Client: The target is bacterial xanthine phosphoribosyltransferase.

Target sequence: MDELKRRILTEGQGLAGGILKVDSFLNHQLDPELTVSIGRELHKAFQEQGVKTASKIVTAEVSGIAPALATGLFYKVPVVFARKKLPITMSGKTYSTKIISPTKKDLSDLIISSQYLNQSDKVILIDDFLSTGKTLQSLINLVREAGATLLGVGCVIEKVFEGGRERLKDLDIPVISLARITAINAGKIELGA

Starting minibinder: DEEEYIEFVFRQFADVIDYFRDGYSDDDFDDDDERVLRQLLEMRDYFENNPEALRRFLREMMQ

Predicted starting complex, target first:
């Protein structure tokens, strides 16, 4: 996806510790046309891998919601996102897993109601980043707990040097990223093919 | 049918926004929550205020 890659190189900021800042177009300042294009390209990439249909797009709150919604619009299916705490209106059986906050080092929950995800669902997981793969692995655990079928995993940006793809290698499903960051050295962002 | 797709698009925004706000008051939102809520509202408003952009998007969906 050439426009996404161009934006990363021209507007992204590489920081120490492998941190990528994309505030101008992805995380802090909305670009609706870019966000819609992200959904289009994720949908197209999954179609090319044989994932023609799904019943739901699944993500975790918060930053994954916009790209997941854009992808769901192209698939014409609802988006379901895991919550960090139970909503007041959530009732019935829930599925939950633990996730470690990268910034706080605390365990927290990711929770989905069985009203929104069940064993008849065939789902695609979407997140904004593929970094260590820990968040995506936690979402995979929720999908499995619900008995749903996992069709693929997609992300907007992959930080290749953090090894998340390797963590997911045994899934036997498409793992798609629209932009692959191979290195961040002294603020310089390097993209792969 | 174009009207069905328009209804679908705005229903998806409404459902996601309503579910996201569920269980929170505005005072409970941190900076990331507020940012993502604004993202969702701005995407919806983009389609509401730009009929040509919406029609272009719908043509892509119907292909």
């Amino acid at each position: 996806m050439d426009e996404l890659k161009r934006r990363i190189l021209t507007e992204g900021q590489g920081l120490a510790g492998g941190i990528l800042k994309v505030d101008s177009f992805l995380n802090h300042q909305l670009d609706p046309e870019l966000t819609v294009s992200i959904g289009r390209e994720l949908h197209k990439a999954f179609q090319e891998q044989g994932v023609k249909t799904a019943s739901k797009i699944v993500t975790a709150e918060v930053s994954g919601i916009a790209p997941a919604l854009a992808t769901g619009l192209f698939y014409k299916v609802p988006v379901v996102f895991a919550r960090k705490k139970l909503p007041i209106t959530m009732s019935g059986k829930t599925y939950s897993t633990k996730i470690i906050s990268p910034t706080k080092k605390d365990l927290s929950d990711l929770i989905i109601s069985s009203q929104y995800l069940n064993q008849s669902d065939k789902v695609i997981l979407i997140d904004d980043f593929l970094s260590t793969g820990k968040t995506l692995q936690s979402l995979i655990n929720l999908v499995r707990e619900a008995g749903a079928t996992l069709l693929g995993v997609g992300c907007v940006i992959e930080k290749v040097f953090e090894g998340g793809r390797e963590r997911l290698k045994d899934l036997d499903i498409p793992v798609i990223s629209l932009a692959r960051i191979t290195a961040i050295n002294a603020g310089k962002i390097e993209l792969g093919a | 049918d174009e009207e069905e797709y328009i209804e679908f698009v705005f229903r998806q925004f409404a459902d996601v926004i309503d579910y996201f706000r569920d269980g929170y008051s505005d005072d409970d939102f941190d900076d990331d929550d507020e940012r993502v809520l604004r993202q969702l509202l701005e995407m919806r408003d983009y389609f509401e205020n730009n009929p040509e952009a919406l029609r272009r998007f719908l043509r892509e969906m119907m292909q």

Consultant: Every structure and outcome here is a computed prediction, with no affinity measurement behind it.

Client: The first variant is p.Tyr19Gln. In binder helix 1, Tyr19 lies against target Phe81, Arg83 and Tyr116, with a backbone hydrogen bond to Arg83. What happens?

Consultant: Predicted affinity falls, so the starting design remains the incumbent, the best so far. Gln19 keeps the backbone bond and the Phe81 contact but stops packing against Arg83 and Tyr116. It is probably too small to cover this patch.

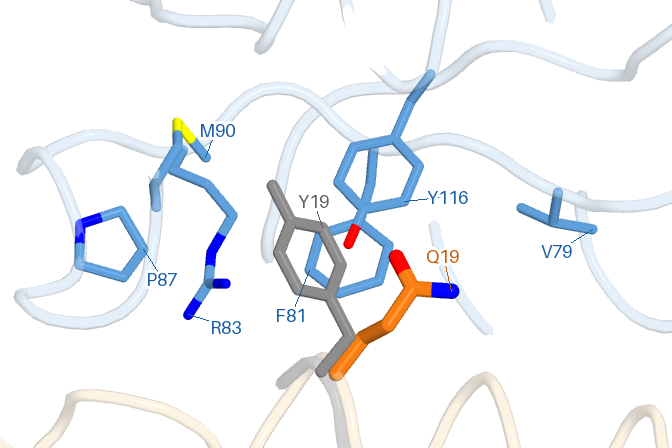
The p.Tyr19Gln site, with the old side chain gray, the new one orange, and target residues including Phe81, Arg83 and Tyr116 blue. Throughout, dashed lines are the polar contacts of just the one model drawn; the discussion ignores those that don't recur across predictions.

Client: What about p.Phe13Asp? Binder Phe13, also in helix 1, touches target Leu69 and Leu73.

Consultant: It is predicted to be severely damaging, and the incumbent stays. The variant cannot be placed reliably on the target. A likely cause is the cost of burying a charge against two leucines.

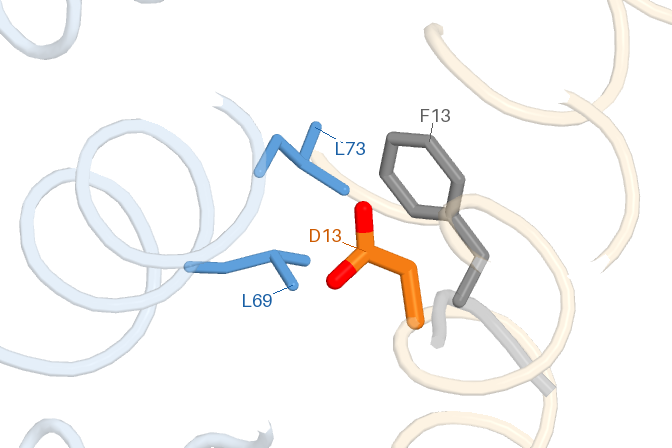
The p.Phe13Asp variant laid onto the incumbent's pose, beside target Leu69 and Leu73.

Client: And p.Tyr5Leu? Early in binder helix 1, Tyr5 rests against target Lys76.

Consultant: Predicted affinity rises, making this the incumbent. Leu5 still meets Lys76, while binder Tyr19 gains contact with target Pro87. A compact aliphatic group may suit the lysine's hydrocarbon stem better than a ring, though the contacts do not establish that.

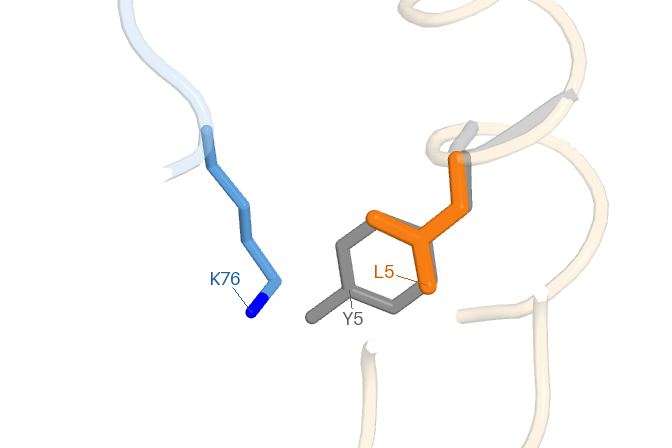
The p.Tyr5Leu substitution next to target Lys76.

Client: Next is p.Phe20Tyr + p.Asp32Glu. Phe20 in binder helix 1 sits against target Val62, Ile65 and Phe81, with a backbone bond to Arg83. Binder Asp32, in helix 2, only grazes Val62.

Consultant: The pair is predicted to be damaging and is dropped. Glu32 now packs against Val62, but Tyr20 loses that contact, and binder Asp22 loses its backbone bond to target Arg83. A hydroxyl may fit this hydrophobic patch poorly, although neither substitution is tested alone.

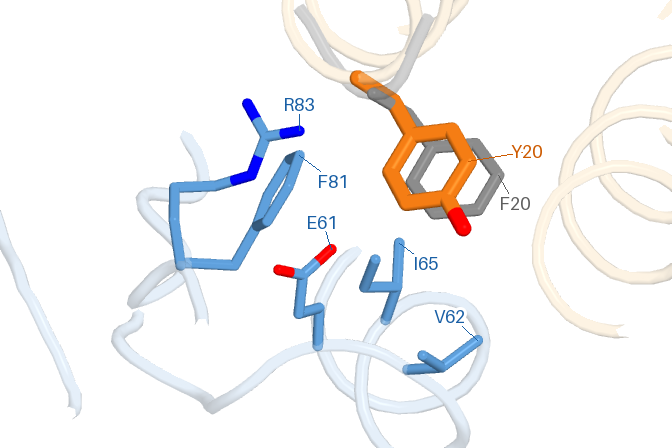
The p.Phe20Tyr substitution among target Val62, Ile65, Phe81 and Arg83.

Client: How does p.Arg38Asn fare? Arg38 in binder helix 2 has no persistent target contact.

Consultant: Predicted affinity is essentially unchanged, and the incumbent keeps Arg38. Asn38 finds no partner either, which probably explains the indifference. The backbone bond from binder Asp22 to target Arg83 disappears at no evident cost.

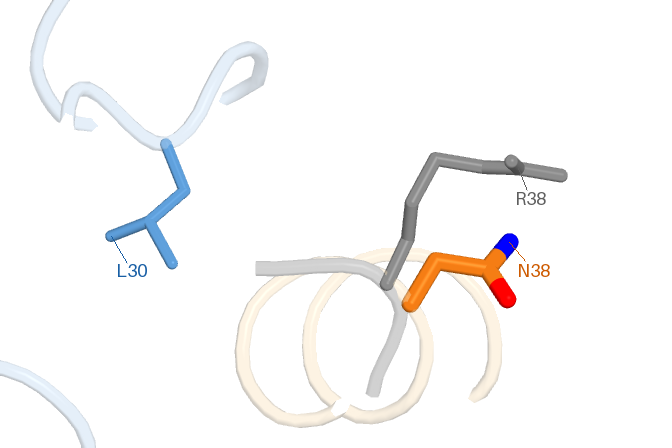
The p.Arg38Asn substitution, shown with target Leu30.

Client: Consider p.Phe20Trp + p.Glu60Asp. Binder Phe20 covers target Val62, Ile65 and Phe81, while Glu60 in binder helix 3 packs against target Arg40 and forms a salt bridge with it.

Consultant: Predicted affinity falls, so neither is kept. Trp20 retains the old contacts and adds a hydrogen bond to target Glu61. Asp60 keeps the salt bridge but shifts its packing from Arg40 to target Phe74. These contacts do not readily explain the decline; the larger ring or shorter acid may fit less comfortably.

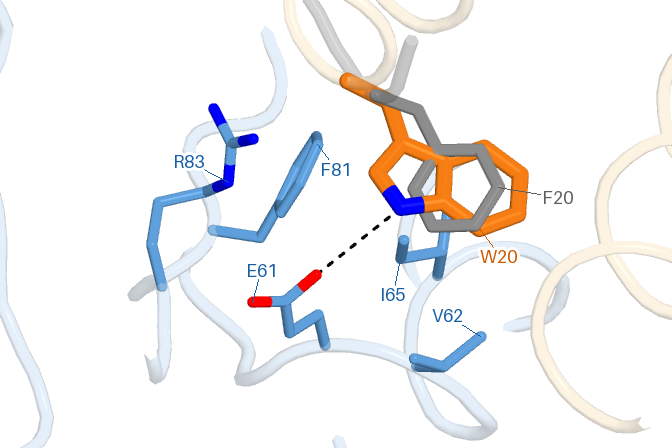
The p.Phe20Trp substitution among target Glu61, Val62, Ile65 and Phe81.

Client: What of p.Leu5Phe + p.Glu60Gln? Binder Leu5 touches target Lys76, and binder Glu60 pairs with target Arg40.

Consultant: Together they are predicted to be damaging, and the incumbent stands. Phe5 still touches Lys76. Gln60 meets target Arg40 and Phe74, but a hydrogen bond replaces the salt bridge. Losing the charge pair, restoring a ring at position 5, or both could be responsible.

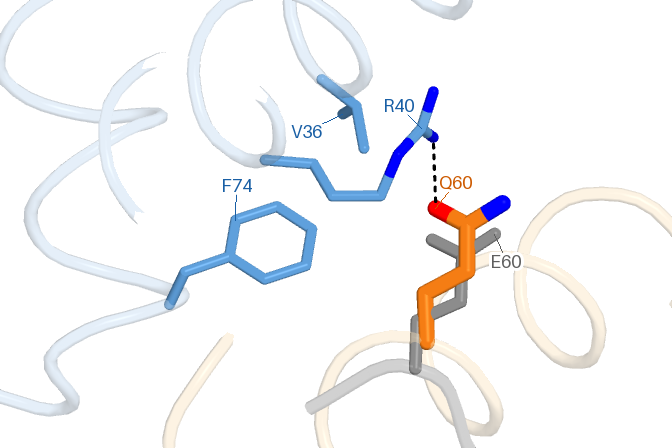
The p.Glu60Gln substitution near target Val36, Arg40 and Phe74.

Client: Then comes p.Arg35Glu + p.Phe57Leu. Arg35 in binder helix 2 contacts and hydrogen-bonds to target Asn27 and His28. Phe57 in binder helix 3 lies against target Val36, Leu73 and Phe74.

Consultant: Predicted affinity falls sharply, and both are discarded. No dependable bound arrangement emerges. Shrinking a hydrophobic anchor and reversing a charge are both plausible causes, and this variant cannot separate them.

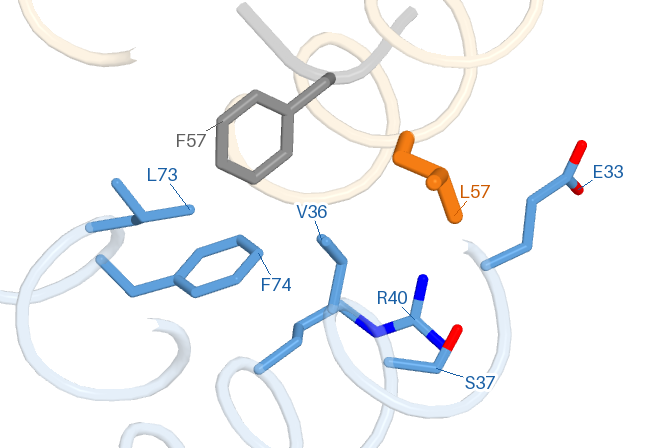
The p.Phe57Leu substitution with target Val36, Leu73 and Phe74.

Client: And p.Tyr19Arg? Binder Tyr19 currently spans target Phe81, Arg83, Pro87 and Tyr116.

Consultant: This is predicted to be tolerated, without displacing the incumbent. Arg19 keeps Phe81, Tyr116 and the backbone bond to Arg83, and adds a hydrogen bond to the backbone of target Val79. Its long chain and flat tip may replace the ring better than glutamine does.

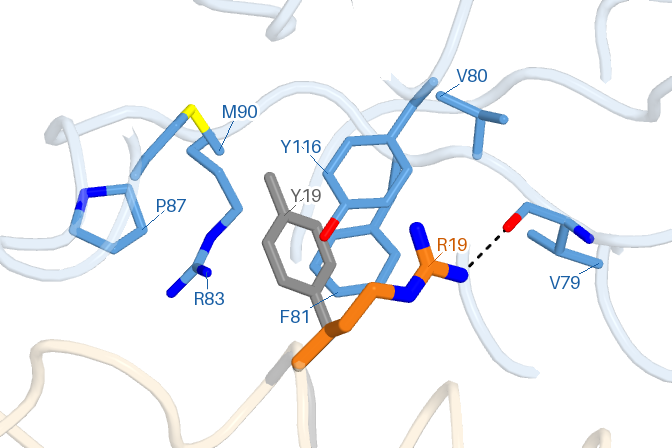
The p.Tyr19Arg substitution beside target Val79, Phe81, Arg83 and Tyr116.

Client: What does p.Gln39Gly + p.Phe47Tyr do? In binder helix 2, Gln39 touches target Leu30 and Ala66, and Phe47 touches target Val36.

Consultant: The pair is predicted to be advantageous and is carried forward. Gly39 only brushes Leu30. Tyr47 keeps target Val36, reaches target Pro32 and hydrogen-bonds to its backbone. That bond may help, as may removing bulk at position 39, but the credit belongs to the pair.

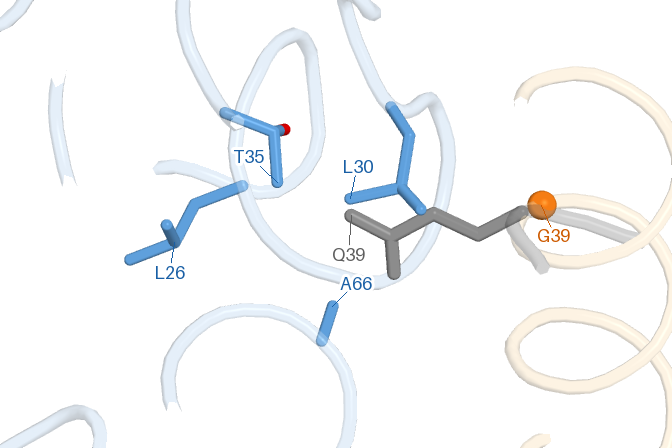
The p.Gln39Gly substitution near target Leu30, Thr35 and Ala66.

Client: Next is p.Asp22Glu + p.Leu40Met. In the binder's loop, Asp22 touches target Pro87 and hydrogen-bonds to Thr89. Leu40 in binder helix 2 meets target Ile65 and Ala66.

Consultant: Predicted affinity falls, leaving the incumbent in place. Glu22 has no lasting contact, and Met40 trades Ile65 for target Leu69. Binder Tyr19 also loses target Pro87 and Met90. The longer acid may unsettle the loop, though the methionine could contribute too.

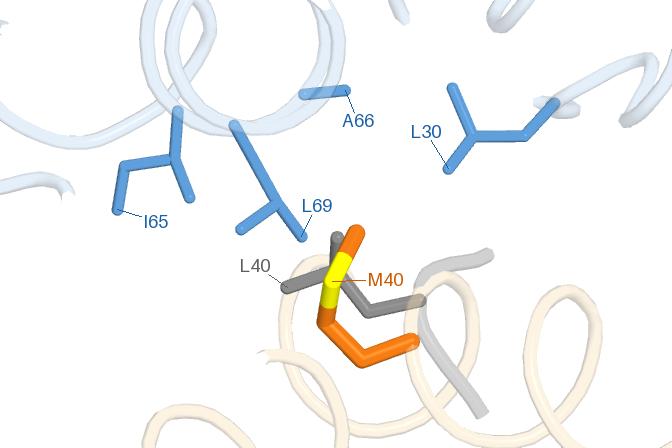
The p.Leu40Met substitution among target Ile65, Ala66 and Leu69.

Client: How about p.Tyr24Arg + p.Val36Met? Tyr24 in the binder's loop hydrogen-bonds to target Glu61 and leans on Arg83. The binder's own Val36, in helix 2, touches target Val62.

Consultant: Predicted affinity rises, and this variant becomes the incumbent. Arg24 forms a salt bridge with Glu61, though it sits near the similarly charged Arg83. Met36 spreads across target Val62, Ser63 and Ala66. Charge pairing and broader packing plausibly outweigh the repulsion, but their separate shares are unknown.

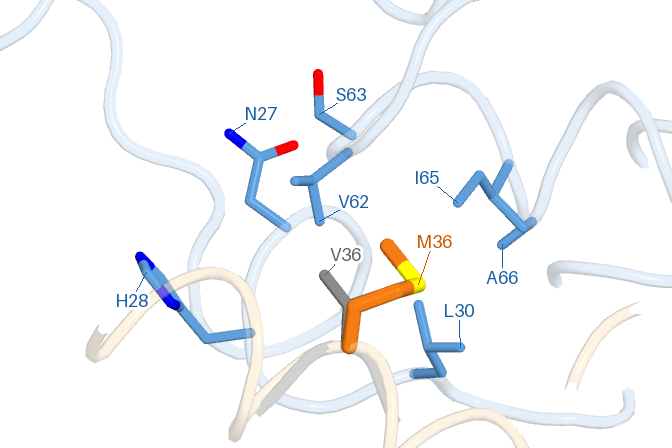
The p.Val36Met substitution beside target Val62, Ser63 and Ala66.

Client: Take p.Phe20Trp + p.Gly39Ile. Binder Phe20 still covers target Val62, Ile65 and Phe81, and binder Gly39 scarcely reaches target Leu30.

Consultant: This combination is predicted to be damaging and is set aside. Trp20 again bonds to target Glu61, and Ile39 meets target Asn27 and Gln29, but binder Tyr47 loses its hold on target Pro32. Added bulk at either site may shift the binder.

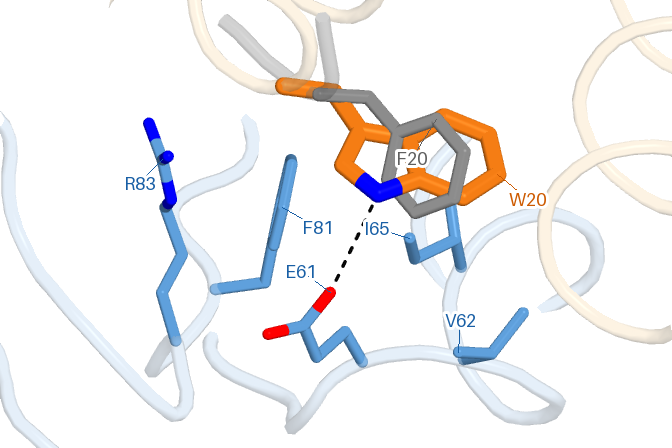
The p.Phe20Trp substitution with target Glu61, Val62, Ile65 and Phe81.

Client: And p.Phe20Leu + p.Arg35Ser? Binder Phe20 has those same hydrophobic partners, while binder Arg35 touches and hydrogen-bonds to target His28.

Consultant: Predicted affinity holds about level, so the incumbent stays. Leu20 retains only target Phe81, and Ser35 preserves both interactions with His28. This suggests that position 20 can accept a smaller nonpolar residue and that position 35 need not be positive.

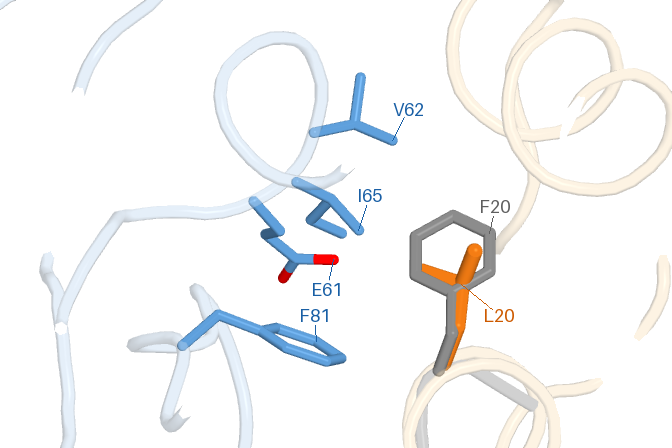
The p.Phe20Leu substitution among target Val62, Ile65 and Phe81.

Client: What happens with p.Met43Leu? Met43 in binder helix 2 rests on target Pro32 and Thr35.

Consultant: It is predicted to be tolerated, but is not adopted. Leu43 keeps only Pro32, which binder Tyr47 lets go, while binder Phe13 regains target Leu73. The losses and the gain may roughly offset each other.

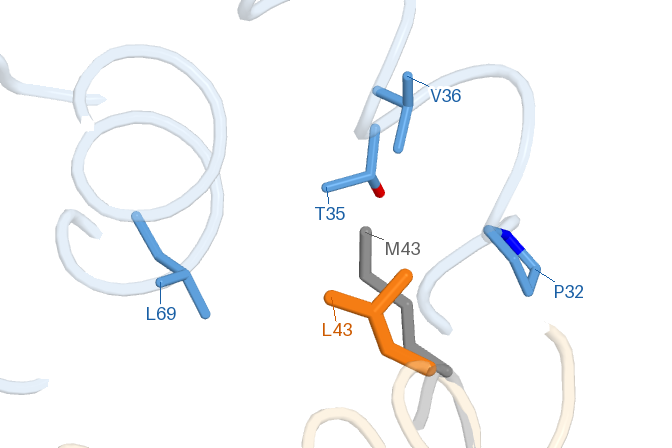
The p.Met43Leu substitution near target Pro32 and Thr35.

Client: What about p.Phe13Leu + p.Arg56Asn? Binder Phe13 touches target Leu69, and Arg56 in binder helix 3 forms a salt bridge with target Glu33.

Consultant: There is little change in predicted affinity, and the incumbent remains. Leu13 still meets Leu69, while Asn56 has no stable partner. Given the aspartate result, position 13 seems to need hydrophobicity more than a ring, and the salt bridge looks dispensable in this pairing.

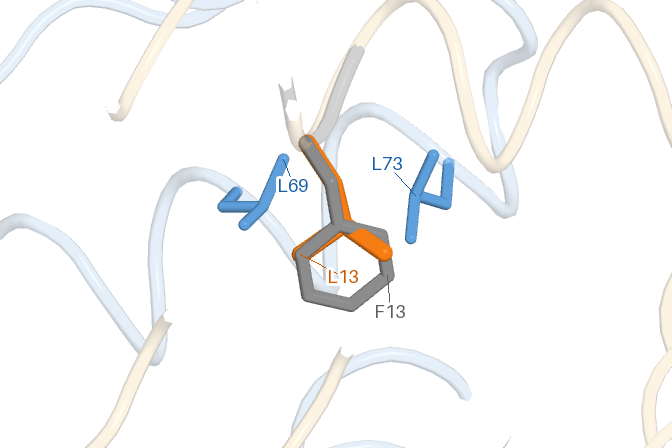
The p.Phe13Leu substitution beside target Leu69 and Leu73.

Client: Which design is best overall?

Consultant: The one carrying p.Tyr5Leu + p.Tyr24Arg + p.Val36Met + p.Gln39Gly + p.Phe47Tyr. Its predicted affinity is far above the starting design's, and its interface is modelled with confidence.

Final sequence: DEEELIEFVFRQFADVIDYFRDGRSDDDFDDDDERMLRGLLEMRDYYENNPEALRRFLREMMQ

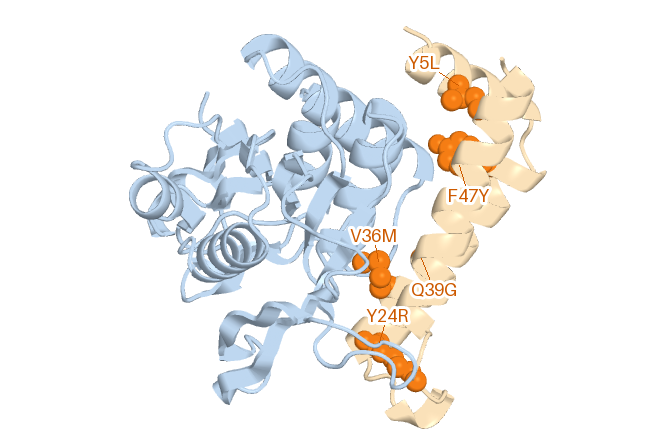
The whole final complex, with the target pale blue, the binder pale orange, and side chains that differ from the start as orange spheres.

Client: What does this target want from a binder?

Consultant: The predictions favor broad hydrophobic contact with a few well-placed polar bonds. Binder Phe8, Phe13, Phe57 and Met61 cover the target surface around Leu69, Leu73 and Phe74, although positions 8 and 61 are never varied. Position 13 suits phenylalanine or leucine, and position 5 prefers leucine against target Lys76.

Binder position 19 favors tyrosine or arginine, long enough to span target Phe81 and Tyr116, and position 20 suits phenylalanine or leucine. Two binder pairs are favored as units: Arg24 with Met36, facing target Glu61 and Val62, and Gly39 with Tyr47, the tyrosine bonding to the backbone of target Pro32. Binder positions 38, 43 and 56 appear more forgiving, and position 35 accepts arginine or serine as a partner for target His28.

Above all, the predictions argue against aspartate at binder position 13, and against combining glutamate at 35 with leucine at 57. Glutamine at 19 is also disfavored. On the evidence of paired substitutions only, they favor keeping binder Asp22, Leu40 and Glu60, and avoiding tyrosine or tryptophan at 20, even when the larger ring adds a hydrogen bond.